# Tuning a nanobody against a HIT domain protein

The target is a HIT domain-containing protein from an unclassified Chloroflexota bacterium.

Target sequence: MGLSSLRGDRAVRCRLVGSDCQICAKHRGEGPLGGELVTRIDGFWIYHAPAGKDGLASLGHLLIESDRHAPYLDNLNKTEAAALGRLRTRLAGALRAELAVEQVFAAVIGRGIAHFHEHVFARHAGTPDDVPWHLSDEAAPRADRAAVTELARRLGQRLTTT

Starting nanobody, numbered sequentially along its chain: QVQLVESGGGLVQPGGSLRLSCVASGFTDDDWVSNWFRQAPGKEREFVAGVLRPLNTTYYADSVKGRFTVSRDDAKNTVYLQMNSLKPEDTGVYYCKRSVFLGYDALWGQGTQVTVSS

Co-folded model of the target and the binder:
């Protein structure tokens, strides 16, 4: 049954196309999804989020993506769940070490692509107090590709040496 | 074609007011964040104010809090920035930006000039 038979259920389409999953394809170096690879560690891929069409990215917006095609948070196995818990705290520490950070936040959303991914993002020092915590990324410094590549490389060094 | 178009800029004396508009066309997402940024010559773009949909959360840079108000009219697909008690340091090109929560792409307008001088 082709995608044309699905009556507007985007979540169902994502679940049914594991081999066509855009995050799986990204991990194979294929498809339209981008990002600057930080490292692969403990069953996860870690990226800095890509620049948008304007060529700029929110500095310190990271993605943790499961290696296995596990659609949602509750589909992670015990080993993956334990590794994820340790990994998000290590990433928060690495962001604090590399950037002037007020706080690091994390969110699992996943409404668009049914392949587990978690956002880990910085609230930079100097962010106006009135900016809601979950919108910290909207007020982040806008970084070009060179700055993003440098941050990703430094974060990878920290994660592979500790 | 998806576009944002700012309008309402101009020359105003200190203490005056302006209302900027940002009209979105072709944008179809129900959940979005719209922010105003400004840029003075030789400086980086800085955040000014923002609004979230469908929640009516608004937020402001410290330098404009109490003077500026952001609002939206969903029927017109328009976001406004009401700027009161304007100061010379508010001078710059004002841009609207629209994105989805934690998305990677953002849509920017072309900007509208605001000049505050005696």
């Amino acid at each position: 049954m082709g995608l044309s038979s699905l009556r507007g259920d985007r979540a169902v389409r994502c679940r049914l196309v594991g081999s066509d999953c855009q995050i799986c394809a990204k991990h194979r170096g294929e498809g339209p999804l981008g990002g600057e690879l930080v490292t692969r560690i403990d069953g996860f891929w870690i990226y800095h989020a890509p620049a948008g069409k304007d060529g700029l990215a929110s500095l310190g917006h990271l993605l943790i993506e499961s290696d296995r095609h596990a659609p949602y948070l509750d589909n992670l196995n015990k080993t993956e769940a334990a590794a994820l818990g340790r990994l998000r705290t290590r990433l928060a520490g690495a962001l604090r070490a590399e950037l002037a950070v007020e706080q690091v936040f994390a969110a699992v959303i996943g409404r668009g692509i049914a392949h587990f991914h978690e956002h880990v993002f910085a609230r930079h020092a100097g962010t106006p107090d009135d900016v809601p915590w979950h919108l910290s990324d909207e007020a982040a410094p806008r970084a070009d590709r060179a700055a993003v590549t440098e941050l990703a490389r430094r974060l990878g060094q920290r994660l592979t040496t500790t | 074609q998806v576009q944002l178009v700012e309008s309402g800029g101009g020359l105003v004396q200190p203490g005056g007011s302006l209302r900027l508009s940002c009209v979105a066309s072709g944008f179809t997402d129900d959940d979005w964040v719209s922010n105003w940024f400004r840029q003075a010559p030789g400086k980086e773009r800085e955040f000014v104010a923002g609004v979230l949909r469908p929640l009516n959360t608004t937020y402001y840079a410290d330098s404009v809090k109490g003077r500026f108000t952001v609002s939206r009219d969903d029927a017109k697909n328009t976001v406004y920035l009401q700027m009161n008690s304007l100061k010379p340091e508010d001078t710059g090109v004002y841009y609207c930006k629209r994105s989805v929560f934690l998305g990677y792409d953002a849509l920017w307008g072309q900007g509208t000039q605001v000049t505050v001088s005696s």

The target's site includes strand residues H61, H119 and F121, helix residues D137 and E138, and loops carrying A49 to K53, I109, R111 and D130 to L135. All structures and outcomes here are computed, and none has been confirmed by experiment. Mutations are always in the binder, and each variant is compared with the current lead, initially the starting nanobody.

## Y104V

Q: Y104 in CDR3 rests against target A49, P50 and L63. Does Y104V reduce predicted affinity?

A: Yes, affinity seems to decrease. No reliable pose emerges, and the contacts alone do not say why.

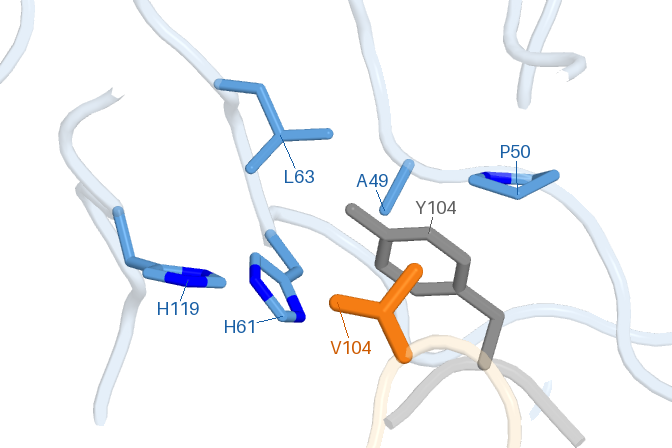
Y104V near target A49, P50 and L63, with the old side chain gray, the new one orange and target residues blue. These views use one predicted model apiece and draw its polar contacts as dashes; the text counts only contacts that most of the models share.

## F101W

Q: F101 in CDR3 touches target I109, H134 and L135. Is F101W expected to keep, gain or lose binding?

A: It is likely to gain binding, and becomes the current lead. W101 contacts target I109, W133 and H134 and hydrogen-bonds to the H134 backbone. That bond may explain the gain, since tryptophan has a ring NH that phenylalanine lacks. The pose also shifts, and binder D30 forms a salt bridge with target R111.

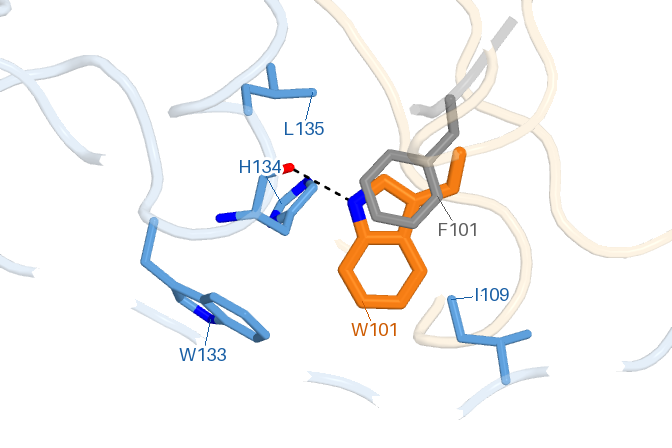
F101W beside target I109, W133, H134 and L135.

## L52I, W101V, L102R and D105I

Q: L52 in CDR2 touches target H134. In CDR3, W101 meets target I109, W133 and H134; L102 meets H119, F121 and D137; and D105 bonds to the G2 and K53 backbone. Would L52I, W101V, L102R and D105I together bind better or worse in the model?

A: Far worse, with no dependable pose. Removing the large ring and replacing leucine with a charge are both plausible causes, but neither is isolated.

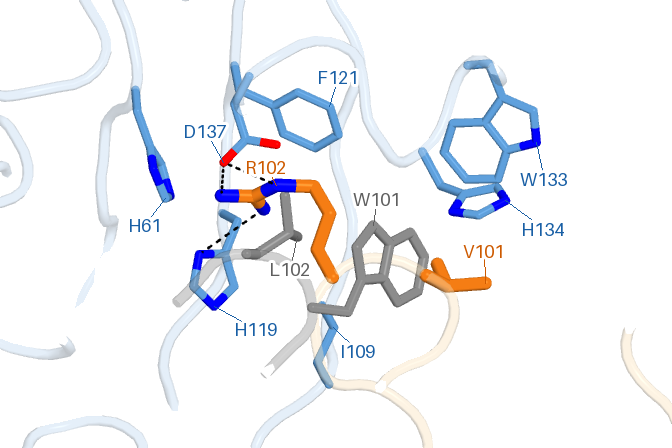
L102R and W101V among target I109, H119, F121, W133 and H134.

## L102P

Q: L102 lies against target H119, F121 and D137. Does L102P reduce predicted affinity?

A: Yes, it seems to fall sharply, and no pose is trustworthy. Proline probably cannot reproduce leucine's packing against the target's rings, and may also distort CDR3.

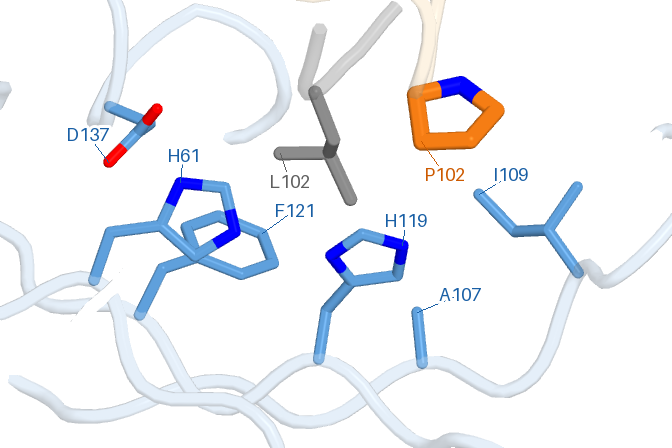
L102P laid onto the earlier pose, near target H119, F121 and D137.

## L52N

Q: L52 touches target H134. Should we expect L52N to keep, gain or lose binding?

A: A gain is predicted, and this becomes the current lead. N52 keeps the contact and adds a hydrogen bond to target H134, suggesting that an amide suits this polar ring. Binder L55 now touches that histidine too.

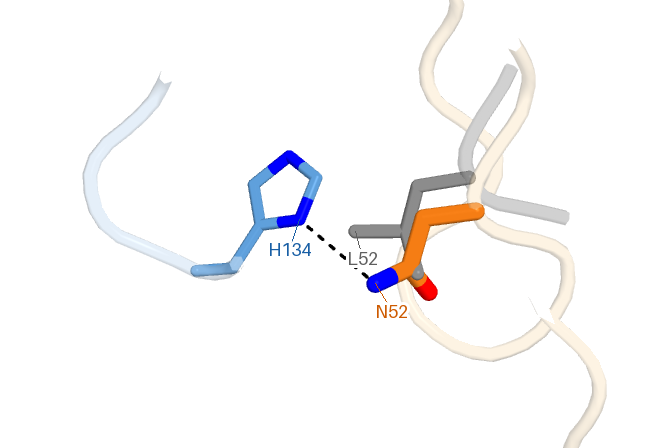
L52N beside target H134.

## F27M, D31E, L102R and Y104K

Q: In CDR1, F27 has no steady contact and D31 forms a salt bridge with target R111. L102 meets target H119, F121 and D137, and Y104 meets A49 and P50. Would F27M, D31E, L102R and Y104K together be predicted to bind better or worse?

A: Much worse, without a credible pose. The new CDR3 charges may disrupt nonpolar packing, though no single mutation can be blamed.

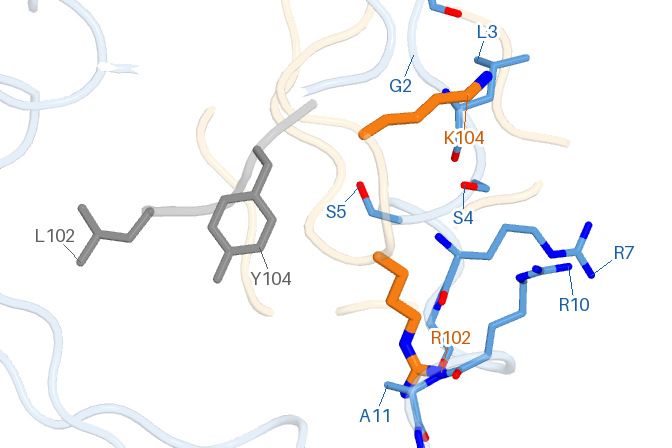
L102R and Y104K laid onto the earlier pose, with target M1 to S5 among the residues drawn.

## P54L, T57V, Y104S and D105I

Q: In CDR2, P54 has no steady contact and T57 touches target H134. Y104 meets target A49 and P50, and D105 bonds to the K53 backbone. Do P54L, T57V, Y104S and D105I together reduce predicted affinity?

A: No, affinity seems to increase, and all four pass into the current lead. In a shifted pose, L54 grazes target I109, V57 stays on H134, S104 hydrogen-bonds to the P50 backbone, and I105 nestles against L6, G52 and K53. Binder D31 loses its salt bridge. Added nonpolar contact may help, but the credit belongs to the set.

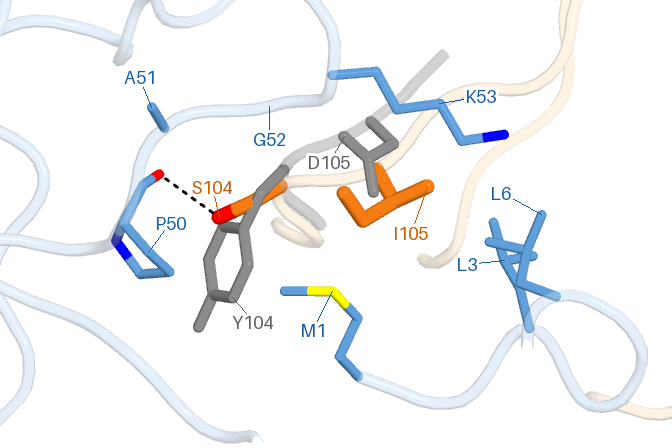
Y104S and D105I near target L6, P50, G52 and K53.

## L102Q

Q: L102 still contacts target H119, F121 and D137. Is L102Q expected to keep, gain or lose binding?

A: It is likely to lose a great deal, and no convincing pose forms. Glutamine is flexible and near leucine in size, so this spot probably needs nonpolar character.

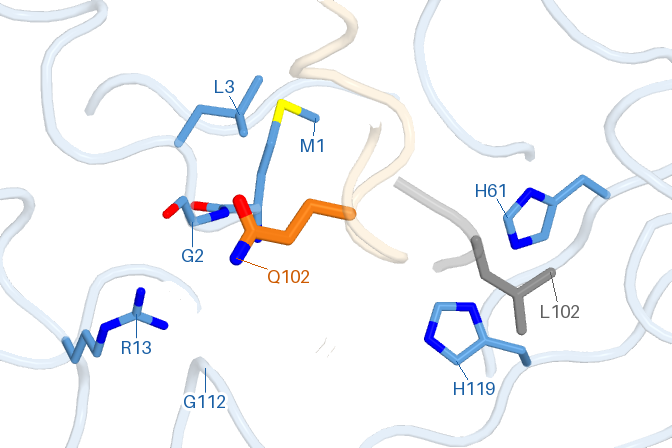
L102Q laid onto the earlier pose, with target R13, H61 and H119.

## S104Y

Q: S104 touches target P50 and bonds to its backbone. Would S104Y bind better or worse in the model?

A: Neither; it is about the same, so serine stays. Y104 touches target P50 without the bond, while binder T28 gains hydrogen bonding to target S4. Since restoring tyrosine changes little, the preceding gain probably owes more to P54L, T57V or D105I.

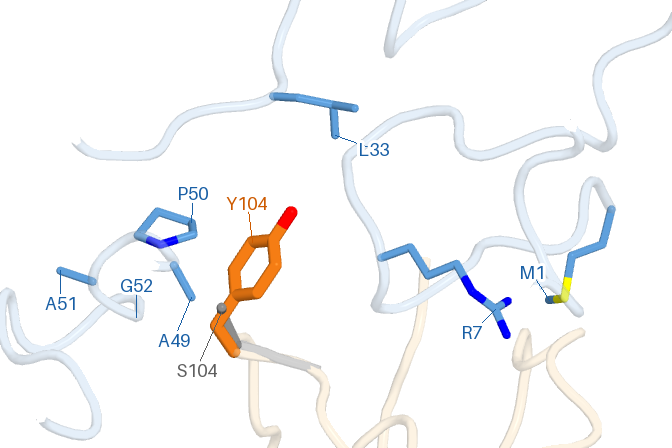
S104Y near target A49, P50, A51 and G52.

## Y59N

Q: Y59 in CDR2 lies across target P132, H134 and L135. Does Y59N reduce predicted affinity?

A: Yes, it seems to drop steeply. N59 keeps target P132 and hydrogen-bonds to H134, but loses L135, and the pose shifts. The new bond apparently cannot replace a broad aromatic surface.

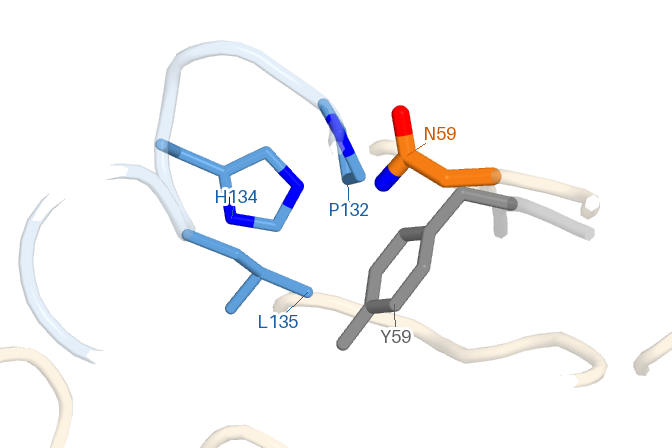
Y59N beside target P132, H134 and L135.

## W101F

Q: W101 contacts target I109, W133 and H134 and bonds to the H134 backbone. Is W101F expected to keep, gain or lose binding?

A: A large loss is likely. F101 touches the same residues but lacks the hydrogen bond, and binder N52 also loses hold of target H134. Tryptophan may both anchor the binder and position CDR2.

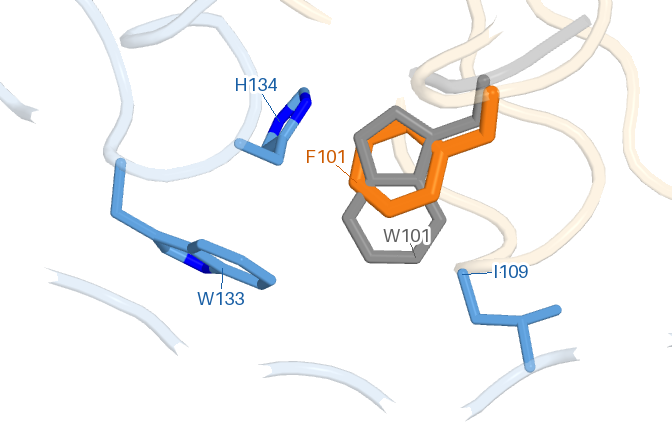
W101F beside target I109, W133 and H134.

## S104F

Q: S104 bonds to the backbone of target P50. Would S104F be predicted to bind better or worse?

A: About the same, and the current lead stands. F104 spreads over target A49, P50, H61 and L63, perhaps making up in packing what it gives up in hydrogen bonding.

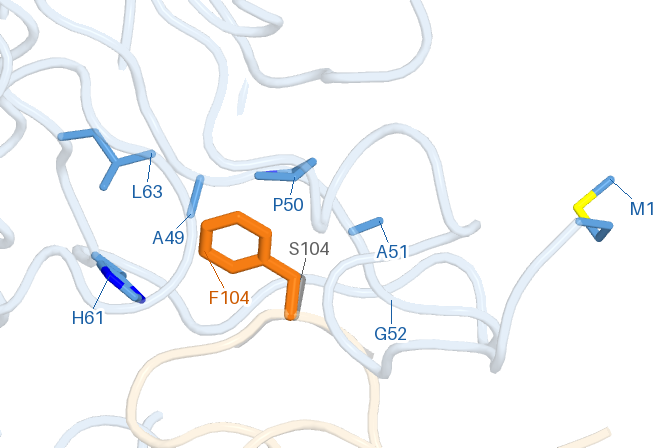
S104F among target A49, P50, H61 and L63.

## D30G

Q: D30 in CDR1 pairs with target R111. Does D30G reduce predicted affinity?

A: Yes, affinity seems to decrease. G30 makes no steady contact, and binder D31 takes over the salt bridge. The pose shifts and S104 leaves target P50, so D30 may help hold the binder's orientation.

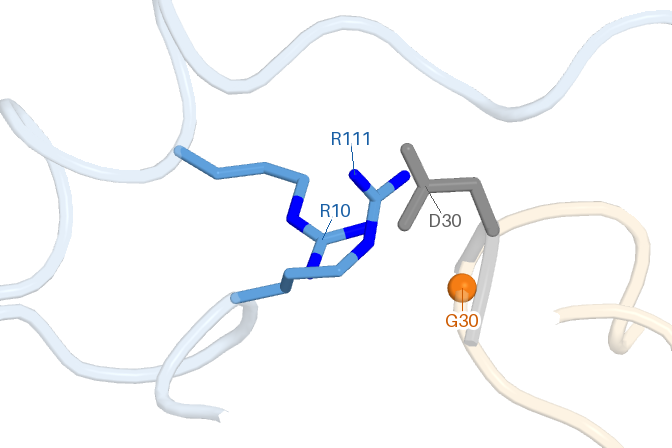
D30G near target R10 and R111.

## D29K

Q: D29 in CDR1 forms a salt bridge with target R13. Should we expect D29K to keep, gain or lose binding?

A: A heavy loss is predicted, with no reliable pose. Reversing the charge probably turns attraction to the arginine into repulsion.

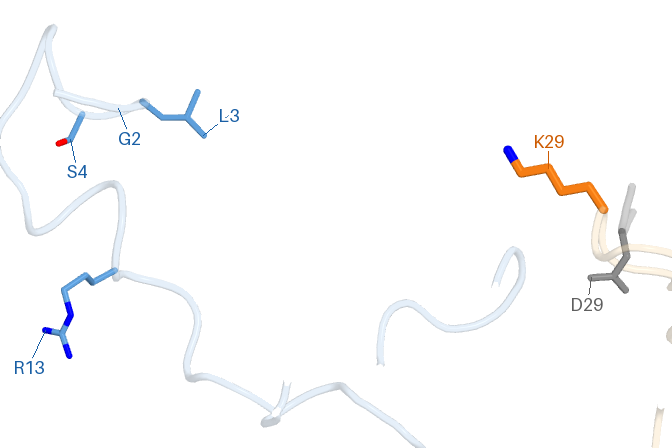
D29K near target S4 and R13.

## D31Y, Y59P, L102W and S104T

Q: D31 touches target R111; Y59 covers P132, H134 and L135; L102 meets H119, F121 and D137; and S104 bonds to P50. Would D31Y, Y59P, L102W and S104T together bind better or worse in the model?

A: Far worse, and no pose can be trusted. Changing Y59 and L102, each sensitive alone, is a likely cause, but the effects cannot be separated.

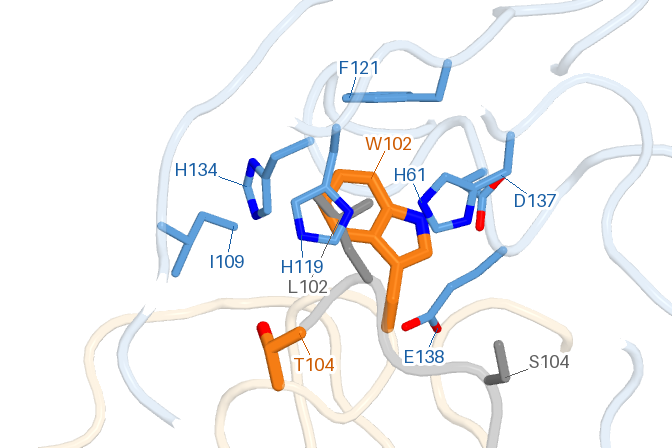
L102W and S104T, with target H61, H119, F121 and D137.

## S104L

Q: S104 touches target P50 and bonds to its backbone. Does S104L reduce predicted affinity?

A: Yes, it seems to fall greatly. L104 contacts target A49 and P50 without the bond, and binder I105 loses target G52. Tyrosine gives up these same interactions at no apparent cost, so the contacts do not explain this result.

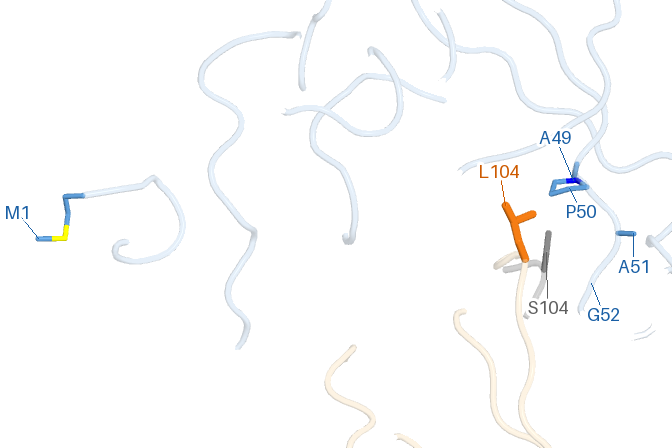
S104L near target A49, P50 and G52.

## What the predictions favor

The best design carries L52N, P54L, T57V, F101W, Y104S and D105I. It is predicted to bind far better than the start, with moderate confidence in its interface.

Final sequence: QVQLVESGGGLVQPGGSLRLSCVASGFTDDDWVSNWFRQAPGKEREFVAGVNRLLNVTYYADSVKGRFTVSRDDAKNTVYLQMNSLKPEDTGVYYCKRSVWLGSIALWGQGTQVTVSS

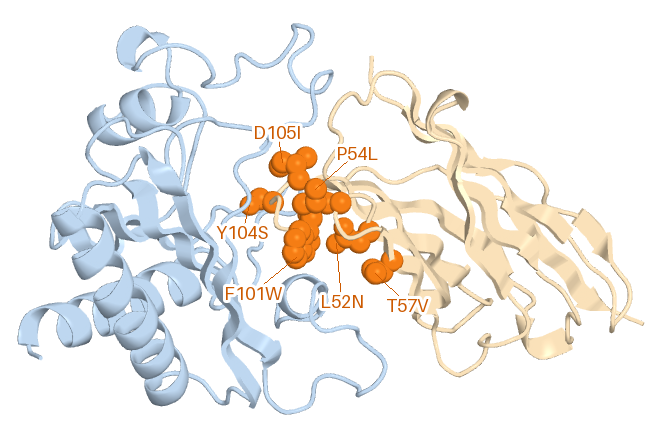
The final complex, with the target pale blue, the binder pale orange and changed side chains as orange spheres.

The predictions favor surrounding target H134 with binder W101 bonded to its backbone, N52 as a polar partner, and aromatic Y59 spanning the neighboring loop. They favor leucine at binder position 102, against target H119 and F121, and acidic residues at 29 and 30, facing target R13 and R111. Binder N35 and K97 engage target E138 but go untested, and nonpolar residues at 54, 57 and 105 are supported only as a group.

Binder position 104 accepts serine, tyrosine or phenylalanine, while valine and leucine fare worse. The predictions also argue against proline or glutamine at 102, a smaller ring at 101, asparagine at 59, and removing or reversing the negative charges at 29 and 30.